The target is Activator of Hsp90 ATPase homologue 1/2-like C-terminal domain-containing protein, from bacteria.

Target sequence: MSVEKLKISVKLHCEPKPVFTALLNAAQHSKITESECLIQPSEKSKFSILNGTVKGSITELFPYKRMLVSWRHNEYDPSDKDSIVEFLFIYKDEHTLLTITHSQIPDEWSAKIKEIWKKKYFKNLKLTFNKP

Starting minibinder sequence: GEEEEGEEGGEEEDDDDDIYEPEDDEAFIAFVIKLFREDDDEAGSPRDQVEFLLQLLFFVDEKQFYYYYDMFENASEEELEKIYKKLKKILGI

In silico complex, binder last:
Amino acid sequence: MSVEKLKISVKLHCEPKPVFTALLNAAQHSKITESECLIQPSEKSKFSILNGTVKGSITELFPYKRMLVSWRHNEYDPSDKDSIVEFLFIYKDEHTLLTITHSQIPDEWSAKIKEIWKKKYFKNLKLTFNKP
Amino acid sequence: GEEEEGEEGGEEEDDDDDIYEPEDDEAFIAFVIKLFREDDDEAGSPRDQVEFLLQLLFFVDEKQFYYYYDMFENASEEELEKIYKKLKKILGI
Repeated sequence: MSVEKLKISVKLHCEPKPVFTALLNAAQHSKITESECLIQPSEKSKFSILNGTVKGSITELFPYKRMLVSWRHNEYDPSDKDSIVEFLFIYKDEHTLLTITHSQIPDEWSAKIKEIWKKKYFKNLKLTFNKP
Repeated sequence: GEEEEGEEGGEEEDDDDDIYEPEDDEAFIAFVIKLFREDDDEAGSPRDQVEFLLQLLFFVDEKQFYYYYDMFENASEEELEKIYKKLKKILGI
């Protein structure tokens, strides 16, 4: 079986800055995912999210527009490469489109990873940041 | 209030209303444009229109983004119209 890739977006009624900032803030990220998170807003820094089940590094940061991280679930097979995740922020008309591109997904992980992005991130981002 | 008494069995997809799965990278630009522009009317100022396309250019070609962003910062309205047309051509729209 080959590695997989998914692309999934959420449209939020807000500006990009608070969302971008919250994802890189340990307390805010923890609140959004309802899980323990250790993360800081620095390129090359390491993070531990989702109660330590996912670890990785921030490889590129372009404030409020893009971040690129490595991403490894602790249940990945040791022979699996780290996933690569891109967060892309596009803003127009009081709305932000946040797009996650998650690549190098191990066999059988696509559905579970999609649910993580939808249930732990997108739903709570909408509840937290959507303006009335 | 919470007027949601009774069953909610058919409405869990409300949580997914603003969630999208674009088909591939090639279709992503067209998807974004369609999502934010539902018809051809010119919503927003010329500056807003150019700024939107610049965000897409950043994703497609970061070098060209910086070039047009420098031109955009101090552009007159006439210059903005020229930049807009060039950006549409680069983006294939």

Every structure and outcome here comes from computational prediction, not from an assay.

If D25N+N74K is made in the starting design, our first reference, predicted binding is much poorer. Binder D25 forms salt bridges with target K5 and K7, which a neutral amide cannot keep, while N74 lies in a binder loop with no steady contact. The variant cannot be placed confidently on the target, so contacts cannot tell us which change is responsible.

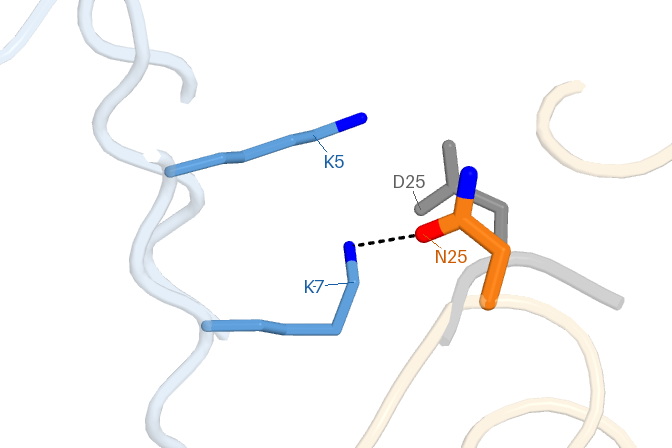
D25N is shown near target K5 and K7, with the old side chain gray, the new one orange and target residues blue. Throughout, dashed lines are the polar contacts of just the one model drawn; the text counts only contacts that most of the models share.

Should P22I+F65Y be adopted, the target is expected to be held more tightly. Proline has no backbone NH to donate. Isoleucine in its place gives the binder's strand a backbone hydrogen bond with target K7 and adds packing against target I8. Y65, in binder helix 4, only grazes target K65, so better strand pairing is the likelier cause. This variant becomes the reference.

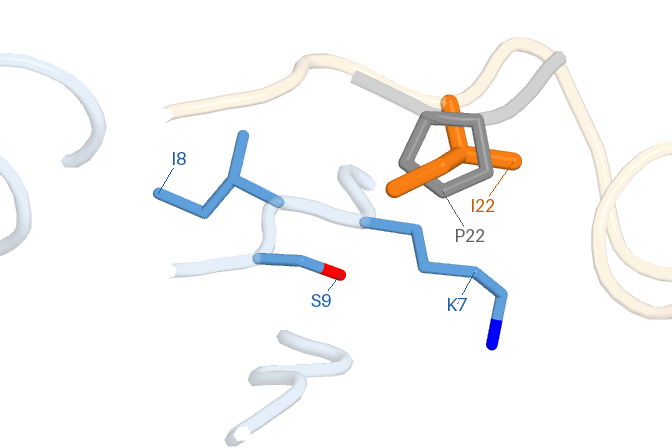
P22I is shown beside target K7, I8 and S9.

The predicted effect of I22T+F36I on binding, judged against the reference, is a large reduction. Threonine keeps the backbone bond but stops packing against target K7 and I8. In binder helix 2, I36 still meets target K92, but both it and neighboring L35 lose target L97. Thinner nonpolar packing at both sites may explain the drop.

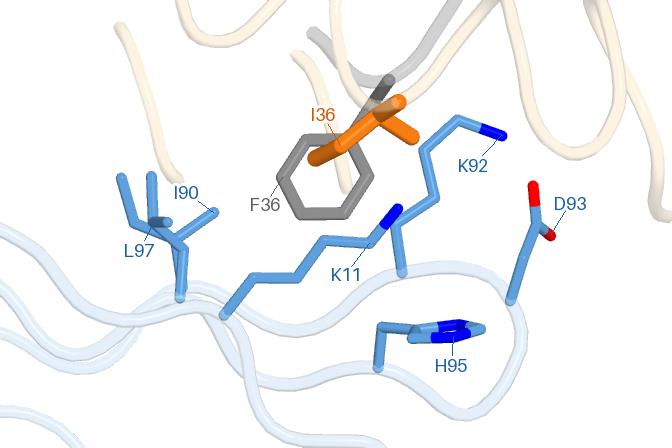
F36I is shown among target I90, K92, H95 and L97.

Once I19R+E21M is in the sequence, computed affinity is far lower. In the reference's strand, I19 nestles against target V10, K118, F122 and K126, and E21 forms salt bridges with target K114 and K118. No reliable pose emerges for the variant, but adding a positive charge and removing a negative one plausibly suits this lysine-rich patch poorly.

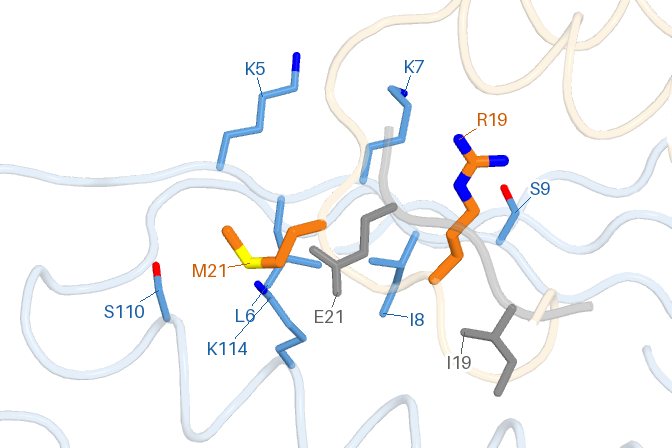
I19R+E21M is laid onto the reference's pose, near target K7, I8, S9 and K114.

With F36E+E62R, modelled binding is poorer. Binder E36 retains contact with target K92 but loses the ring's contact with target L97. In binder helix 4, R62 trades a salt bridge with target R66 for one with target E60, and now has R66 as a like-charged neighbor. That trade looks roughly even, which points tentatively to the lost packing.

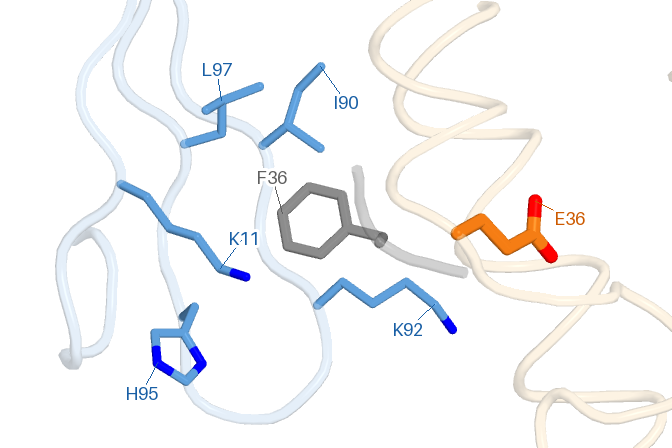
F36E is shown near target K92, H95 and L97.

Should F28L+F52W be adopted, the target is predicted to be held more weakly. F28, in binder helix 2, spans target K7, L88, I90 and T99, whereas the smaller leucine keeps only T99. W52, in binder helix 3, meets target I90 and K92 just as phenylalanine does. The binder's strand also loses some packing, and neither change can be blamed alone.

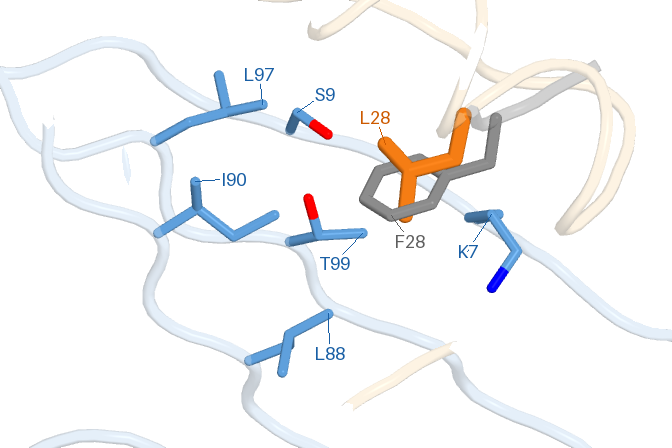
F28L is shown against target K7, L88, I90 and T99.

The computed effect of E21N+F31M on binding is a reduction. Short, neutral N21 gives up the binder's salt bridges with target K114 and K118. Binder position 31 only brushes target S9 and L97 with either side chain, so the missing negative charge is the more plausible cause.

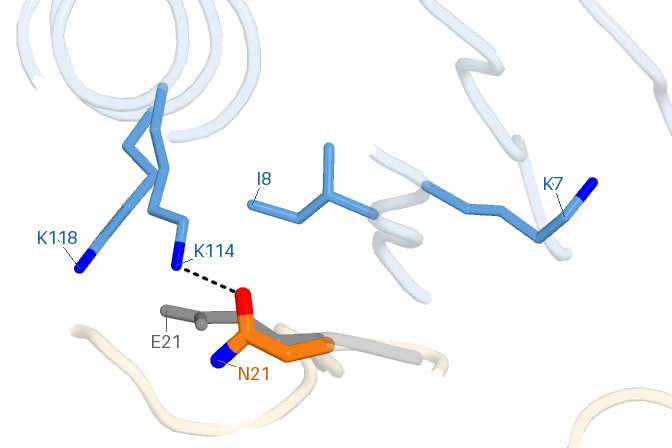
E21N is shown with target K7, I8, K114 and K118.

Once S45E+F59V is in the sequence, predicted affinity is higher. Binder loop position 45 has no lasting target contact before or after, and V59 in helix 3 rests on target L88 as F59 does. A smaller nonpolar residue appears sufficient there, but the contacts do not explain the gain. Both changes are carried into the new reference.

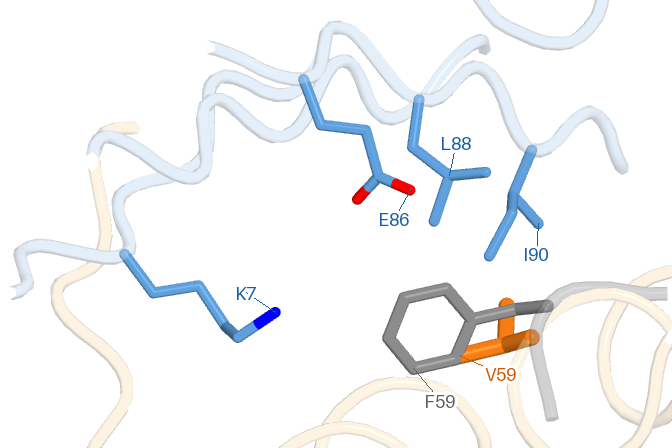
F59V is shown near target E86, L88 and I90.

If D16E+Q55F is made, binding is expected to be much poorer. Q55, in binder helix 3, lies against target I90 and hydrogen-bonds to the backbone of target Y91. Phenylalanine cannot make that bond and instead meets target F62, K65 and L88. Losing this polar anchor may be costly, though binder position 16 also switches its salt bridge from target K123 to K118.

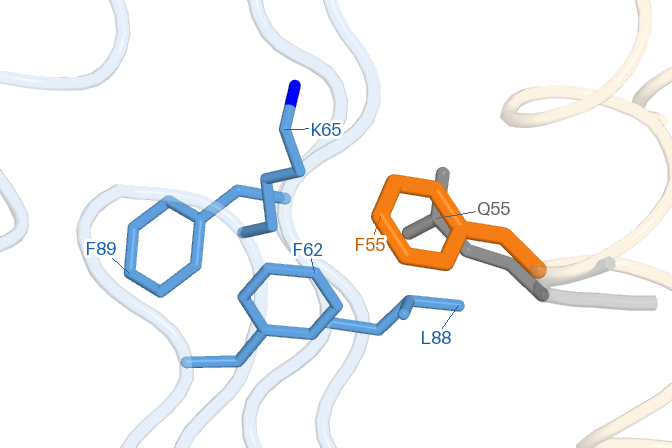
Q55F is shown near target F62, K65 and L88, with the old binder laid onto the new pose.

Should F28N+Q55I be adopted, the modelled hold on the target is far weaker. Asparagine puts a small polar group where the binder's ring covers target L88, I90 and L97, and isoleucine lacks the amide that bonds to target Y91. Either could hurt, but the variant's pose is too uncertain to say.

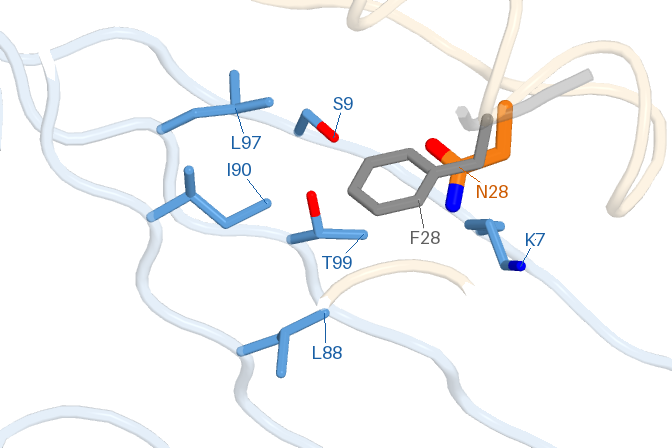
F28N is shown with target L88, I90, L97 and T99.

The predicted effect of D25N+F28L on binding is roughly neutral. Binder N25 replaces the salt bridge to target K7 with a hydrogen bond, and L28 only skims the target's sheet. Both changes appear in earlier losing variants, so their partners there, or the different references, may account for those losses. A poor result for a pair does not condemn each member.

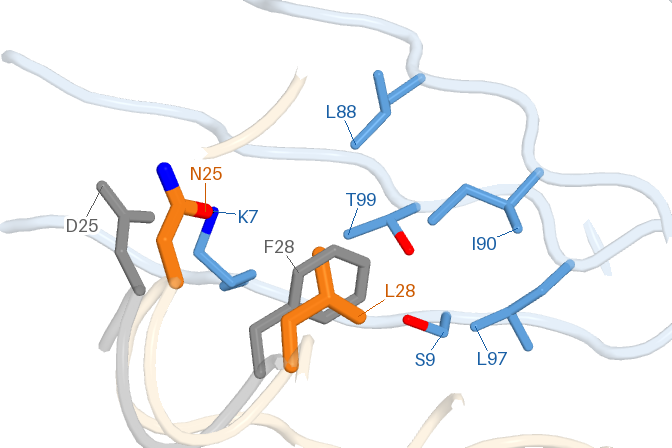
D25N+F28L is shown near target K7, L88, L97 and T99.

Once I22F+F31L is in the sequence, expected affinity is much lower. Binder F22 keeps the backbone bond and even extends its packing to target S9. However, binder L31 loses the ring's contact with target L97, and L35 comes away from target K11 and L97. Loosening of helix 2 may outweigh the extra contact on the strand.

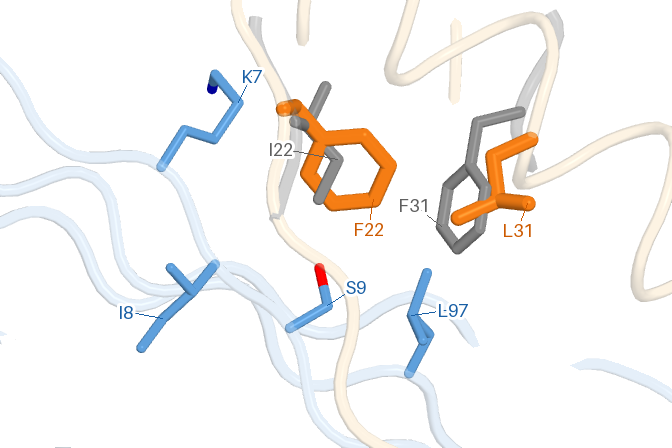
I22F+F31L is shown beside target K7, I8, S9 and L97.

If F31Y+L35V is made, computed binding is comparable. Binder Y31 hydrogen-bonds to target S9, while V35 keeps its packing and gains a backbone hydrogen bond to target K11. The pose shifts, with binder D15 replacing D18 as the backbone partner of K11. Gains and losses seem to cancel, and the reference stays.

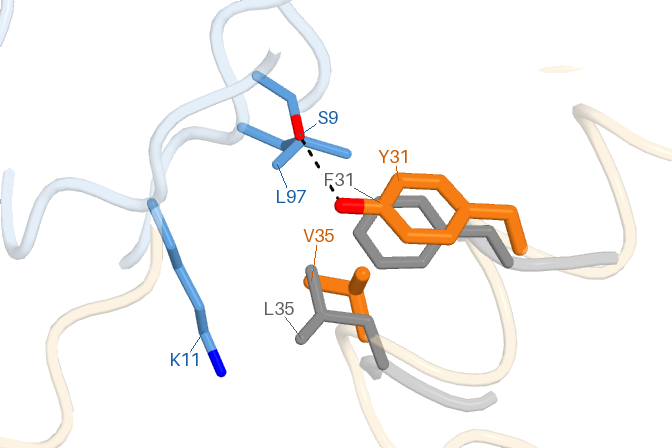
F31Y+L35V is shown with target S9, K11 and L97.

With E38L+Q55H adopted, the target is predicted to be held much more weakly. L38, in a binder loop, gains contact with target K92, but H55 leaves target I90 and the Y91 backbone for K65. Although histidine can form hydrogen bonds, it apparently cannot reproduce glutamine's geometry here.

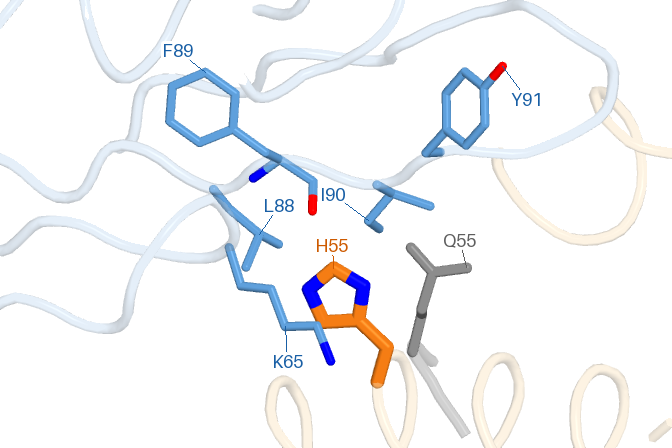
Q55H is shown near target K65, I90 and Y91.

The modelled effect of F28S+F31Q on binding is a large reduction. Binder S28 hydrogen-bonds to target K7 but gives up the ring's broad packing, Q31 loses target L97, and binder D25 loses its salt bridge. Two polar residues probably leave the nonpolar face of the target's sheet poorly covered.

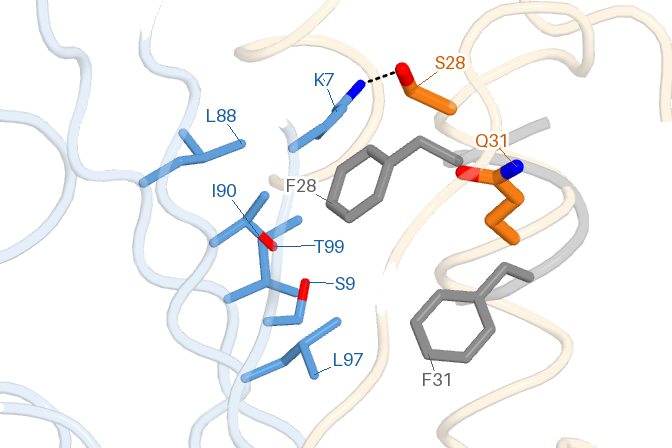
F28S+F31Q is shown against target K7, L88, I90 and L97.

Once F36V+F58I is in the sequence, predicted affinity is far lower. Binder V36 no longer reaches target L97, and I58 in helix 3 loses target F62. The bond from binder Q55 to target Y91 also disappears. Both replacements are nonpolar, which suggests that reach and shape matter as well as hydrophobicity.

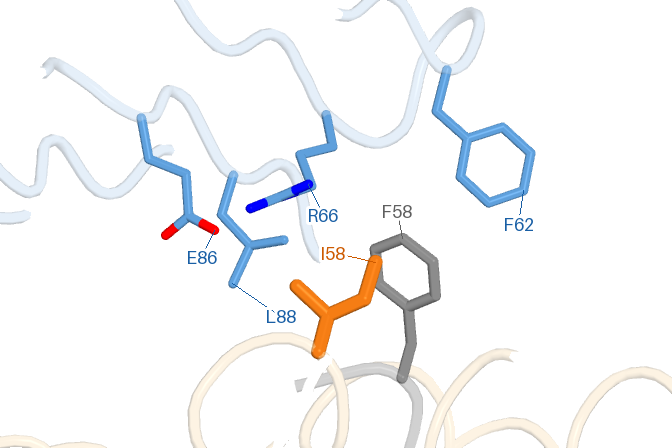
F58I is shown beside target F62, R66 and L88.

If D16H+D17H is made, binding is expected to be comparable. H16, in binder helix 1, gives up the salt bridge with target K123, while H17 in the adjoining loop preserves a backbone hydrogen bond to target K126. That salt bridge appears dispensable.

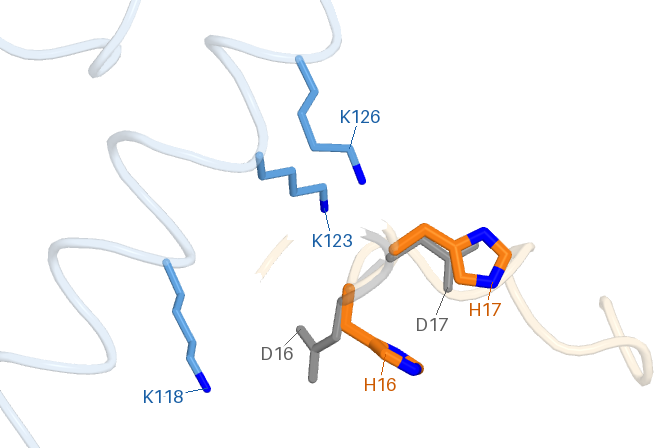
D16H+D17H is shown near target K118, K123 and K126.

Should D17I+D25Q be adopted, the computed hold on the target is about equally tight. Binder I17 still bonds to target K126 through the backbone, which may explain why such different side chains fit. Binder Q25 loses contact with target K7 at little apparent cost.

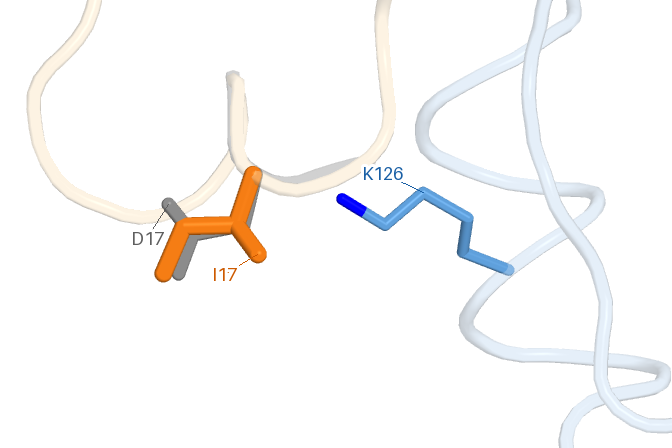
D17I is shown beside target K126.

The predicted effect of D25E+E62D on binding is about neutral. The longer binder E25 forms salt bridges with both target K5 and K7. The shorter binder D62 loses its bridge to target R66 but also escapes the like charge of target E60. These charge pairs seem to matter little or to offset one another.

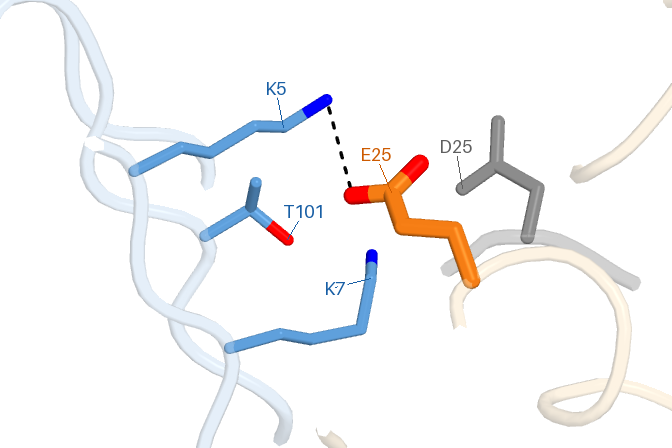
D25E is shown with target K5, K7 and T101.

The best design overall carries P22I+S45E+F59V+F65Y. It has a confidently modelled interface and is predicted to bind far better than the start.

Final sequence: GEEEEGEEGGEEEDDDDDIYEIEDDEAFIAFVIKLFREDDDEAGEPRDQVEFLLQLLFVVDEKQYYYYYDMFENASEEELEKIYKKLKKILGI

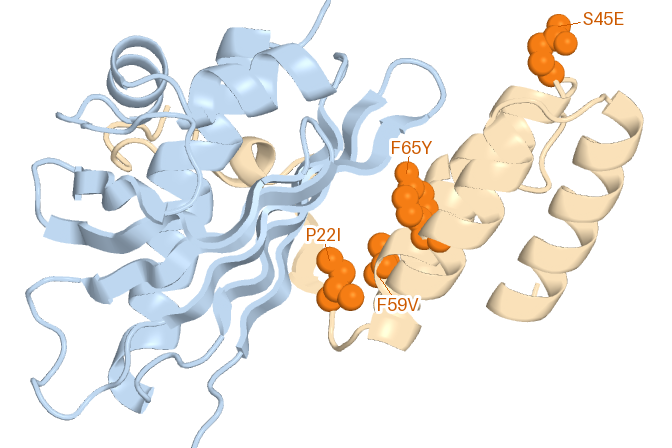
The final complex is shown with the target pale blue, the binder pale orange and the side chains changed by P22I+S45E+F59V+F65Y as orange spheres.

The predictions favor a binder that pairs backbone to backbone with target K7, S9 and K11 and covers the neighboring sheet with nonpolar side chains. Because the changes come in pairs, each position's preference is an inference. Along the binder's strand, the favored residues are a nonpolar one at 19, an acid at 21 facing target K114 and K118, and isoleucine at 22, which offers both a backbone NH and compact packing.

On the binder's helices, the predictions favor phenylalanine at 28, with leucine tolerated in one setting, and aromatic rings at 31 and 36 near target L97. They also favor glutamine at 55 for the target's Y91 backbone and phenylalanine at 58 for target F62, while valine suffices at 59. Binder positions 16, 17, 25 and 62 appear more forgiving. The changes to avoid are those that shrink the rings at 31, 36 or 58, make position 28 polar, replace Q55, or make the strand more positive beside the target's lysines.